These notes follow an antibody Fv, a paired VH and VL, docked on a phosphopantetheine-binding protein from Pseudomonadota, a small helical carrier protein. In the text, H: and L: mark the binder's heavy and light chains, and residues without a prefix belong to the target. Numbering runs sequentially along each chain shown.

Target sequence: METLELLQEFIKRRVPNPPENVTLESKLEEVGVDSLTLLDLMFDMEDKFGVRMPDDLPRPETVGELIEIFEKLKPADAAIPNE

Starting design: VH: EVQLQQSGPELVQPGASVKISCKTSGYTITRHPYHWVKQSHGKSLEWIGGINHGGRRTSYKQSFKDKATLTVDKSSSTAYMELNSLTSEDSAVYYCATHSLLYWGQGTLVTVSA VL: DILLTQSPAILSVSPGERVSFSCRASQSVSDNLHWFQQRINGSPRLLIEYASQPASGIPSRFSGSGSGTDFTLTINSVESEDIADYYCQQTETLPVTFGSGTKLEIK

This is the structural model for those sequences.
Amino acid sequence: METLELLQEFIKRRVPNPPENVTLESKLEEVGVDSLTLLDLMFDMEDKFGVRMPDDLPRPETVGELIEIFEKLKPADAAIPNE
Amino acid sequence: EVQLQQSGPELVQPGASVKISCKTSGYTITRHPYHWVKQSHGKSLEWIGGINHGGRRTSYKQSFKDKATLTVDKSSSTAYMELNSLTSEDSAVYYCATHSLLYWGQGTLVTVSA
Amino acid sequence: DILLTQSPAILSVSPGERVSFSCRASQSVSDNLHWFQQRINGSPRLLIEYASQPASGIPSRFSGSGSGTDFTLTINSVESEDIADYYCQQTETLPVTFGSGTKLEIK
Repeated sequence: METLELLQEFIKRRVPNPPENVTLESKLEEVGVDSLTLLDLMFDMEDKFGVRMPDDLPRPETVGELIEIFEKLKPADAAIPNE
Repeated sequence: EVQLQQSGPELVQPGASVKISCKTSGYTITRHPYHWVKQSHGKSLEWIGGINHGGRRTSYKQSFKDKATLTVDKSSSTAYMELNSLTSEDSAVYYCATHSLLYWGQGTLVTVSA
Repeated sequence: DILLTQSPAILSVSPGERVSFSCRASQSVSDNLHWFQQRINGSPRLLIEYASQPASGIPSRFSGSGSGTDFTLTINSVESEDIADYYCQQTETLPVTFGSGTKLEIK
């Protein structure tokens, strides 16, 4: 899953002591993703996929829930001019 | 090794607008969002908001939604913040920052004359 | 918004002394509390992230502790270059907020 790999890479670069293995079941809080980090991650993913996440979505608790949000918003035909 | 270079000091009159620039250079494997922070003289730091690198998505602290406008020129890796309807309460040093507030610019002093 | 209260406003110590900075949050921020140093005419510099994790390149004399609502930054032997303002910052809940700061002076 491309989105999971990007998220794993982001966590390893940002979080000082990342968990050994980040999976779909991992809780965002337990991997060190606080609200500022989540905001920046959402900013990055929106740039990557050229989409806009609605402001009123429930805050995800797990990596899998976050990925589901992005996958629903990431149509395959979306152009990403900044990529 | 990320470097953020902000525009120089501004002396402006009440009611005017000012636009501050923040140019990033250095290591850029991942494009990082920009954040802006206000520091009034002798006071703490206050997060204003952030903008993604592509400039399409912003998030503002509520008190700044009608005061600040964030934009990005992606081709030059330059973020901008415009402050409108300036008053003496807007006199401050304004910082840009990236990497979730890890790397900071040198700050831009804005002085609103009485 | 989460209020961060730092005390005292000013610490004045002699070189080599141990000093502690207090930061209290108006509600739990878990471990999402960070410490910054700002020297005169300087930009904020990250010292400690996630309550207790030193940032890269930070001298070992700096340490952090606490969780929830009560946090401490400690310098175990103050040096003259430590003259600065020190701020706590929380990232648990948007908007990001900072404490009012504690000024460290060297006698």

The starting design sits across a patch built from helices and the loops beside them. The heavy chain covers the more acidic side: H:Pro33 packs against Asp40 and Phe43, H:His35 hydrogen-bonds to Asp40, and H:Arg57 forms salt bridges with Glu46 and Asp55. The light chain covers the loop side: L:Tyr50 rests on Pro16, and L:Thr91 bonds to Asp34 and Ser35. Between them lies a greasy strip, Leu36 and Leu39, met by H:Trp47, H:Leu101, L:Leu94 and L:Val96. Structures and binding effects alike are computed, the latter from how a structure prediction model scores the interface; nothing here is measured.

The first step is a single replacement, L:Leu94 to Gly. The leucine packs on Ser35 and Leu39. Without it, the design ranks worse, and the starting design remains the current lead. The glycine keeps only a backbone hydrogen bond to Ser35, and neighbouring L:Glu92 loses its own backbone bond there. The likely reason is the loss of a greasy side chain from a greasy spot.

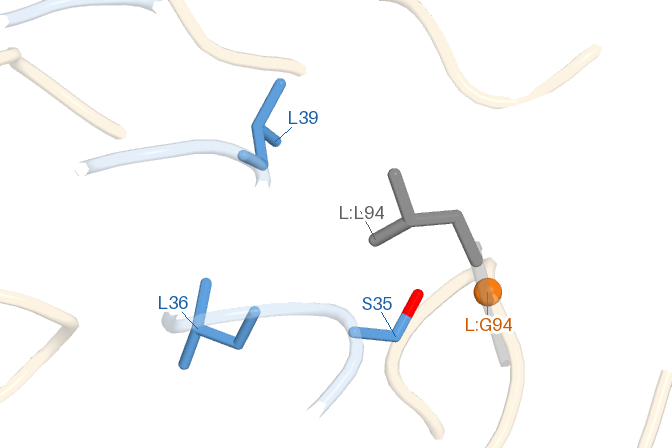
L:Leu94 to Gly, with the old side chain in gray, the new residue in orange and the target's Ser35, Leu36 and Leu39 in blue. In every panel, a dashed line is a polar contact in that particular model; a bond that most other predictions lack is treated as absent in the text.

Next comes H:Gly50 to Asp, in CDR-H2. The glycine makes only marginal contact with Phe43. This small-looking change ranks far worse, so the lead stays put. The model no longer places the residue with confidence, so there are no new contacts to read. One plausible reason is that an added negative charge suits neither Phe43 nor the acidic residues nearby.

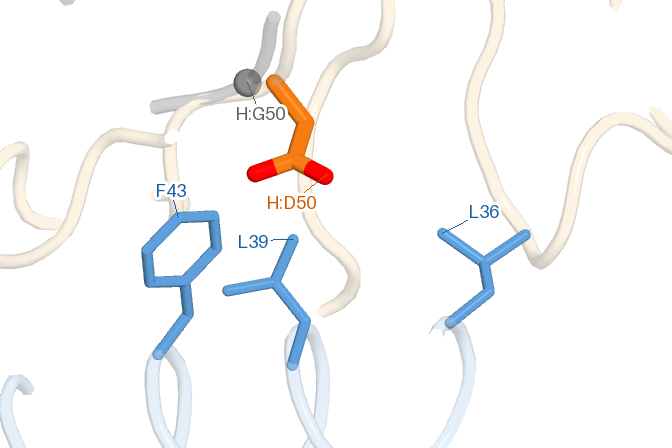
H:Gly50 to Asp, with the variant laid onto the earlier design's pose, near the target's Leu36, Leu39 and Phe43.

The third step pairs H:Pro33 to Phe with L:Tyr50 to Thr. The proline packs on Asp40 and Phe43; the tyrosine packs on Pro16 and hydrogen-bonds to the backbone of Gly32. Together the replacements are expected to reduce affinity, and the lead is unchanged. H:Phe33 actually reaches further, adding Asp44, and H:Arg31 gains a salt bridge with Asp44. On the other side, L:Thr50 hardly meets Pro16 and the bond to Gly32 is gone. Losing the large aromatic ring may matter most, though the pair cannot prove it.

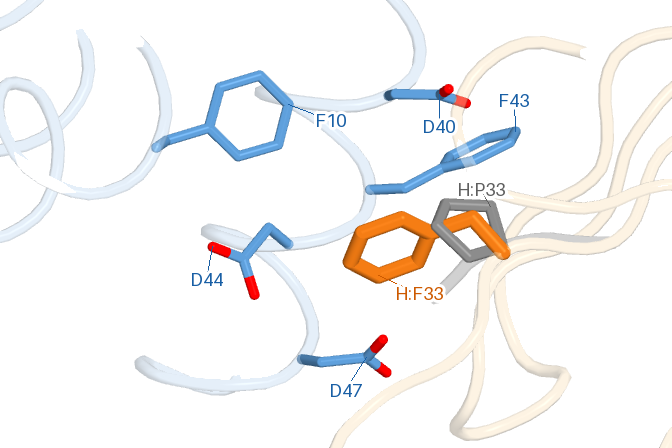
H:Pro33 to Phe, with the target's Phe10, Asp40, Phe43, Asp44 and Asp47.

Now H:Asn52 to Pro and L:Thr91 to Met. The asparagine packs on Phe43 and Asp47 and hydrogen-bonds to Asp47. The threonine hydrogen-bonds to Asp34, packs on Asp34 and Leu36, and shares a backbone-to-backbone bond with Ser35. The double variant ranks far worse and is set aside. Neither new residue gets a reliable placement. Both replacements give up a polar side chain that was bonded to an acid, which may contribute, but their shares cannot be separated.

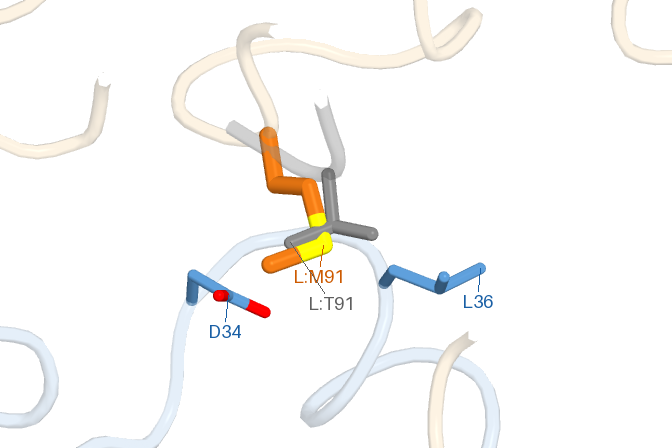
L:Thr91 to Met, with the target's Asp34 and Leu36.

Another pair follows: H:Ile51 to Trp and L:Tyr50 to His. The isoleucine only grazes Phe43, while the tyrosine has the Pro16 and Gly32 contacts already described. By the model, this version is less likely to bind, and the lead holds. H:Trp51 still only grazes Phe43, and L:His50 has just a marginal touch on Asp34. H:His32 picks up Arg14, but H:Asn52 and H:His53 both lose their bonds to Asp47. The new contact apparently does not repay the lost ones.

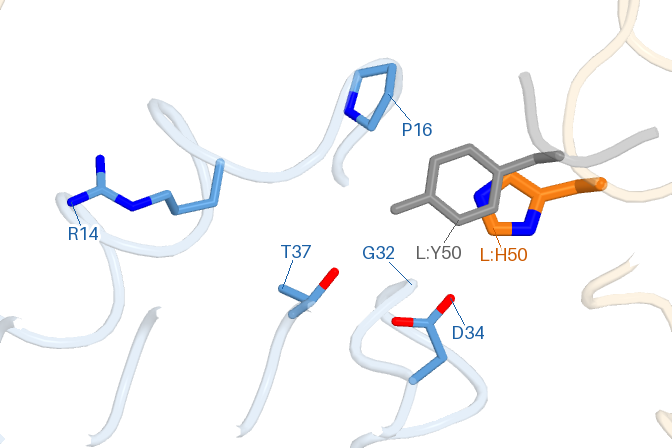
L:Tyr50 to His, with the target's Arg14, Pro16, Gly32, Asp34 and Thr37.

The sixth step joins H:Gly50 to Trp with L:Thr91 to Pro. The glycine lies lightly by Phe43; the threonine holds Asp34, Leu36 and Ser35. The result ranks far worse, and the lead does not change. Again the model commits to no position for either residue. Bulk at H:50 and the loss of threonine's hydroxyl at L:91 are both reasonable suspects.

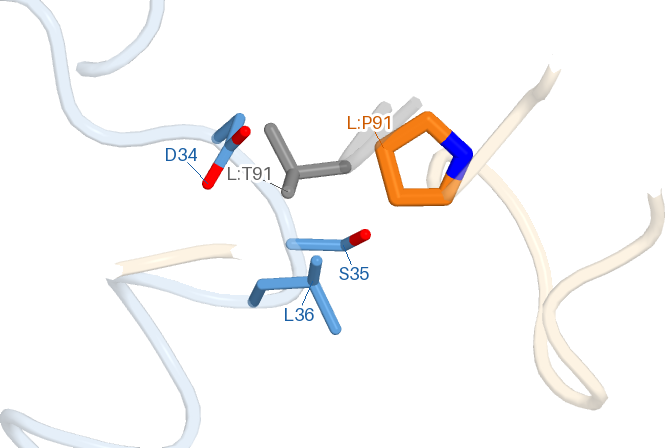
L:Thr91 to Pro, with the target's Asp34, Ser35 and Leu36.

Consider H:Asn52 to Arg with L:Leu94 to Phe. The asparagine touches Phe43 and Asp47, and the leucine touches Ser35 and Leu39. An arginine facing acids looks attractive on paper, yet the pair ranks far worse and is dropped. Neither side chain is placed with confidence, so the contacts cannot explain the drop. Both newcomers are larger than what they replace, and crowding is a possible cause.

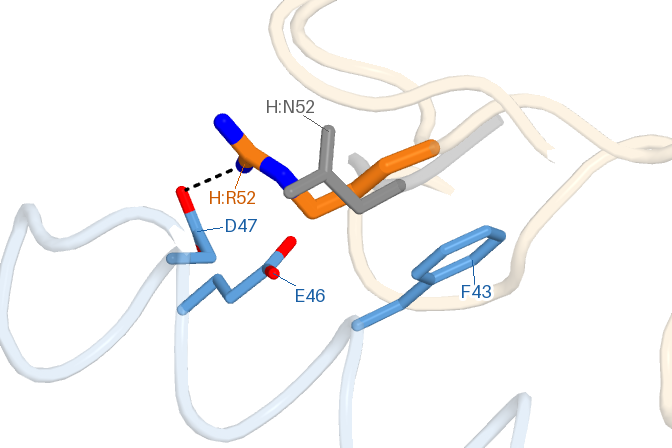
H:Asn52 to Arg, with the target's Phe43, Glu46 and Asp47.

At H:52 again, the next step tries Asn to Ser, together with L:Asn32 to Phe. The asparagine is as before; L:Asn32 packs on Asp34 alone. This design ranks better and becomes the current lead. H:Ser52 keeps Phe43 but lets go of Asp47, while L:Phe32 spreads over Glu29, Gly32 and Asp34, and L:Glu92 gains a salt bridge with Arg59. The broader aromatic surface is a likely contributor, though the two replacements were not tested apart.

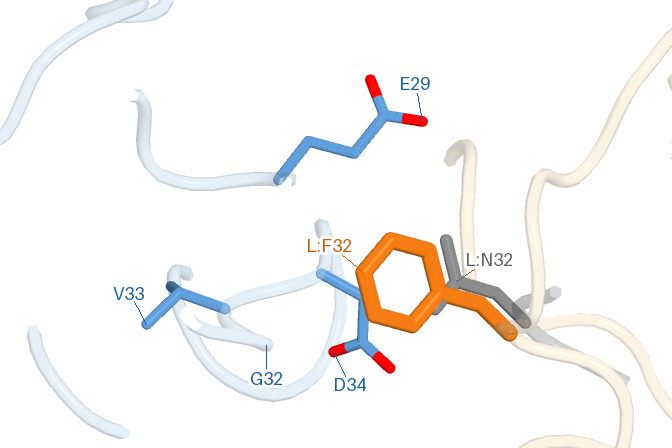
L:Asn32 to Phe, with the target's Glu29, Gly32, Val33 and Asp34.

From this lead, H:Gly54 becomes Ser and H:Ser100 becomes Gly. The glycine offers a backbone hydrogen bond to Asp47; the serine packs on Leu36 and hydrogen-bonds to Asp40. The pair is expected to enhance affinity and is carried forward. H:Ser54 keeps the backbone bond and adds a side-chain one to Asp47, while H:Gly100 holds Asp40 through its backbone. A small polar group beside an acid fits the gain, but credit stays shared.

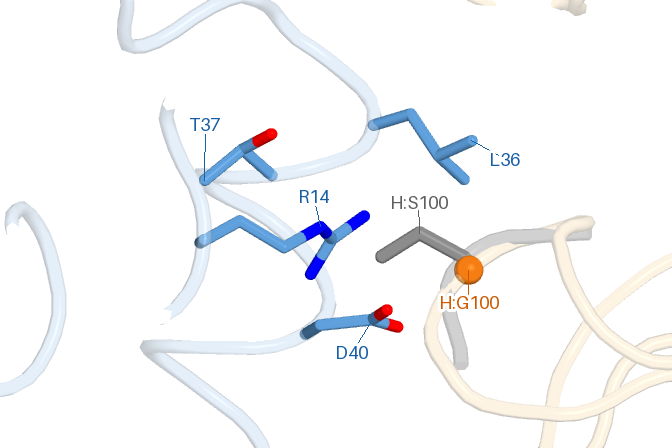
H:Ser100 to Gly, with the target's Arg14, Leu36, Thr37 and Asp40.

Next is L:Ser30 to Asn alone, at a position with no steady target contact in the current lead. It ranks level with the lead, which stays in place. L:Asn30 does hydrogen-bond to Glu29 and pack on it, so a new polar contact at this edge seems to add little.

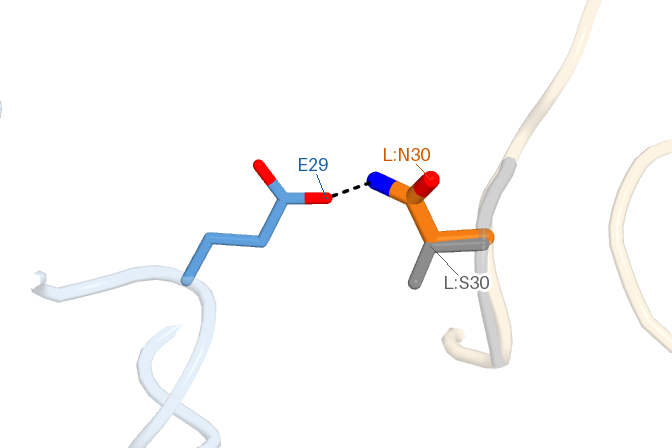
L:Ser30 to Asn, with the target's Glu29.

Two replacements now touch charged or polar spots: H:His35 to Val and L:Glu92 to Lys. The histidine hydrogen-bonds to Asp40 and packs on it. The glutamate makes backbone bonds to Ser35 and Arg59, with its own charge uncomfortably near Glu29. The variant is less likely to bind, by the model, and is not kept. H:Val35 has no steady contact, L:Lys92 keeps only the Ser35 bond, and H:Trp47, H:Ser54 and H:Gly100 each lose a contact as well. Valine cannot hydrogen-bond to Asp40 through its side chain, which probably hurts; the lysine's part is unclear.

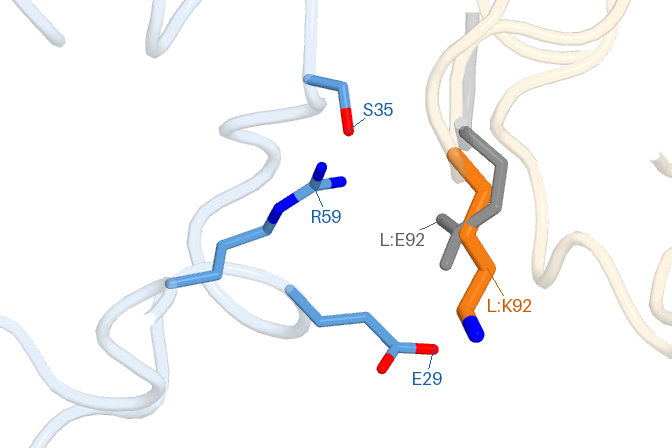
L:Glu92 to Lys, with the target's Glu29, Ser35 and Arg59.

L:Thr93 to Asp is tried by itself. The threonine brushes Ser35. Predicted binding is essentially unchanged, so the lead stands. The aspartate forms a salt bridge with Arg59, as opposite charges should, yet the model gives it no added value. A new contact is not automatically a better design.

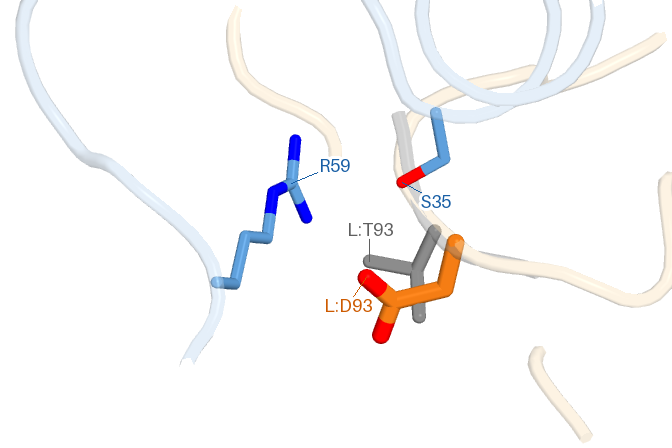
L:Thr93 to Asp, with the target's Ser35 and Arg59.

Another single replacement is H:His32 to Glu. The histidine lies at the fringe of Arg13. This version ranks better and becomes the current lead. H:Glu32 still only skims Arg13, while H:His99 now packs on Arg14. The contacts explain the gain only weakly; a negative charge near two arginines is a sensible guess.

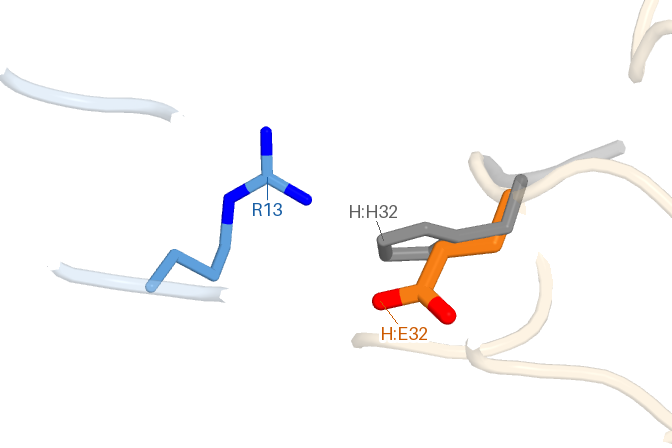
H:His32 to Glu, with the target's Arg13.

The next step combines H:Gly100 to Arg with L:Tyr50 to Trp. The glycine gives its backbone bond to Asp40; the tyrosine packs on Pro16 and Gly32 and bonds to the backbone of Gly32. The double variant ranks worse, and the lead remains. Oddly, contacts multiply: H:Arg100 pairs with Asp34 and meets Leu36 and Thr37, and H:Glu32 forms a salt bridge with Arg14. L:Trp50 keeps its packing but loses the hydrogen bond. That loss and the missing Asp40 bond may weigh against the gains, but the contacts do not settle it.

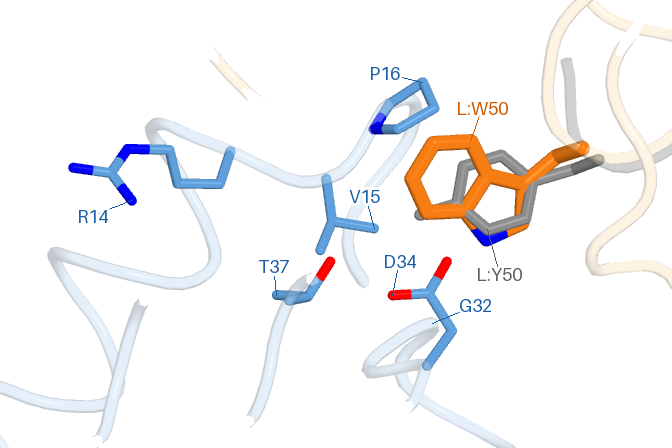
L:Tyr50 to Trp, with the target's Arg14, Val15, Pro16, Gly32, Asp34 and Thr37.

Two greasy residues then grow: H:Leu101 to Trp and L:Leu94 to Phe. The first packs on Leu36, the second on Ser35 and Leu39. The enlarged pair ranks far worse and is discarded. Both still pack, with L:Phe94 even adding Leu36, but H:Trp47 loses Leu39, H:His99 loses Arg14 and H:Gly100 loses Asp40. Added size seems to push neighbours out of place.

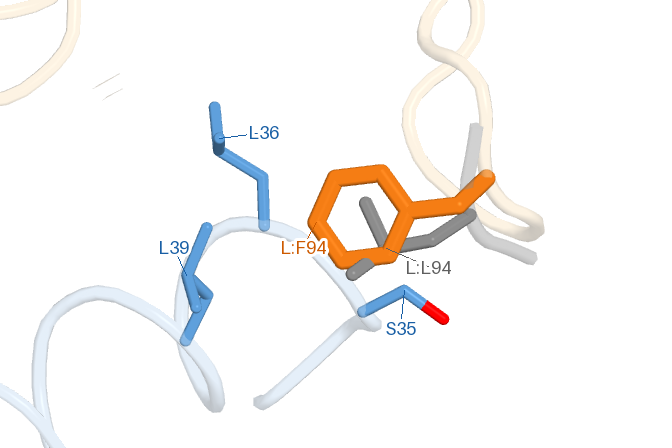
L:Leu94 to Phe, with the target's Ser35, Leu36 and Leu39.

Position 53 changes in both chains: H:His53 to Ile and L:Gln53 to Leu. The histidine has slight contact with Asp47; the glutamine hydrogen-bonds to Asn17. The model sees no real difference, and the lead is kept. L:Leu53 packs on Pro16 in place of the Asn17 bond, and H:Arg56 gains a salt bridge with Asp47, while L:Glu49 leaves Pro16. Gains and losses may simply cancel.

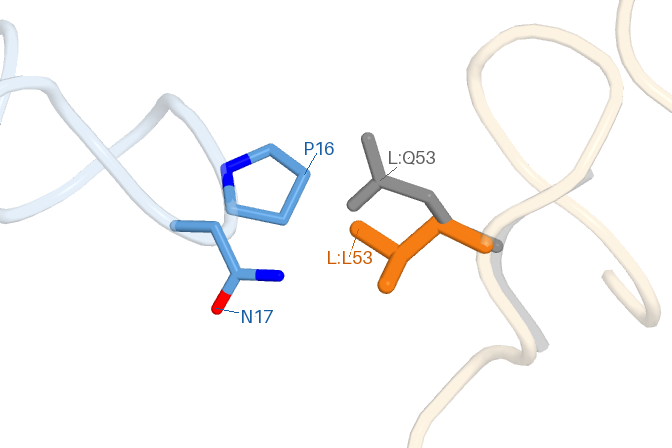
L:Gln53 to Leu, with the target's Pro16 and Asn17.

The last step pairs H:Arg31 to Lys with H:Arg56 to Leu. H:Arg31 just reaches Asp44, and H:Arg56 packs on Gly50. The score is about level, and the lead stays. H:Lys31 sits much as the arginine did, with its charge preserved, and H:Leu56 only skims Arg52. Neither original side chain appears critical here.

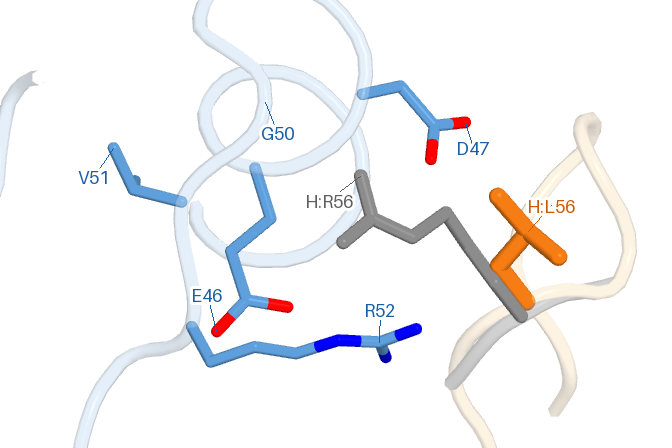
H:Arg56 to Leu, with the target's Glu46, Asp47, Gly50, Val51 and Arg52.

The best design overall is therefore the lead set by H:His32 to Glu. It also carries H:Asn52 to Ser, L:Asn32 to Phe, H:Gly54 to Ser and H:Ser100 to Gly, and it ranks far better than the start, with a confident predicted interface.

Final design: VH: EVQLQQSGPELVQPGASVKISCKTSGYTITREPYHWVKQSHGKSLEWIGGISHSGRRTSYKQSFKDKATLTVDKSSSTAYMELNSLTSEDSAVYYCATHGLLYWGQGTLVTVSA VL: DILLTQSPAILSVSPGERVSFSCRASQSVSDFLHWFQQRINGSPRLLIEYASQPASGIPSRFSGSGSGTDFTLTINSVESEDIADYYCQQTETLPVTFGSGTKLEIK

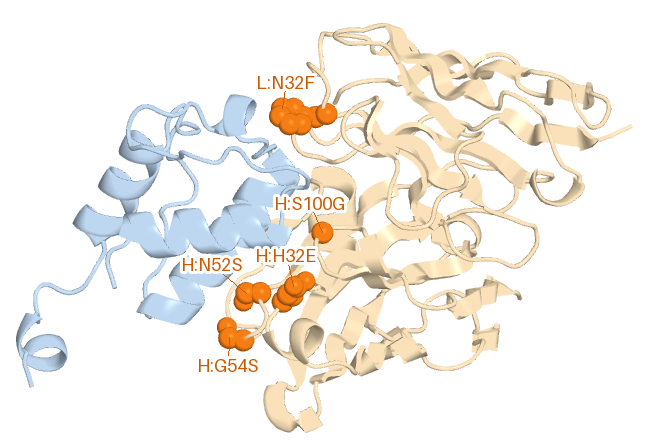
The whole final complex, with the target in pale blue, the binder in pale orange and the side chains that differ from the start as orange spheres.

What does this target want from a binder? The predictions favor a snug, medium-sized greasy core over Leu36 and Leu39. L:Leu94 is the clearest case: glycine alone ranks worse, and phenylalanine appears only in pairs that rank far worse. H:Leu101 probably belongs with it, though its tryptophan was tested only in one of those pairs.

Around the core, the acids Asp34, Asp40 and Asp47 favor small or neatly fitted polar partners: L:Thr91, H:His35 and H:Ser54. H:Arg57 spans Glu46 and Asp55 in the final model, but it was never varied, so its importance is inferred from contacts alone. On the loop side, an aromatic residue at L:32 looks useful, and tyrosine at L:50 is the safest choice, since threonine, histidine and tryptophan all sit in pairs that rank worse. Near Arg13 and Arg14, a negative charge at H:32 is favored, and that replacement was tested alone.

What to avoid is mostly size or charge in tight places. H:50 should stay glycine: aspartate alone ranks far worse, and tryptophan does so in a pair. H:52 seems to prefer serine to proline or arginine, though every test there came with a partner. At the rim, L:30, L:93, both residues 53, H:31 and H:56 tolerate the changes tried, so the predictions favor protecting the core before collecting extra contacts at the edge. Whether any of these designs really binds remains unknown.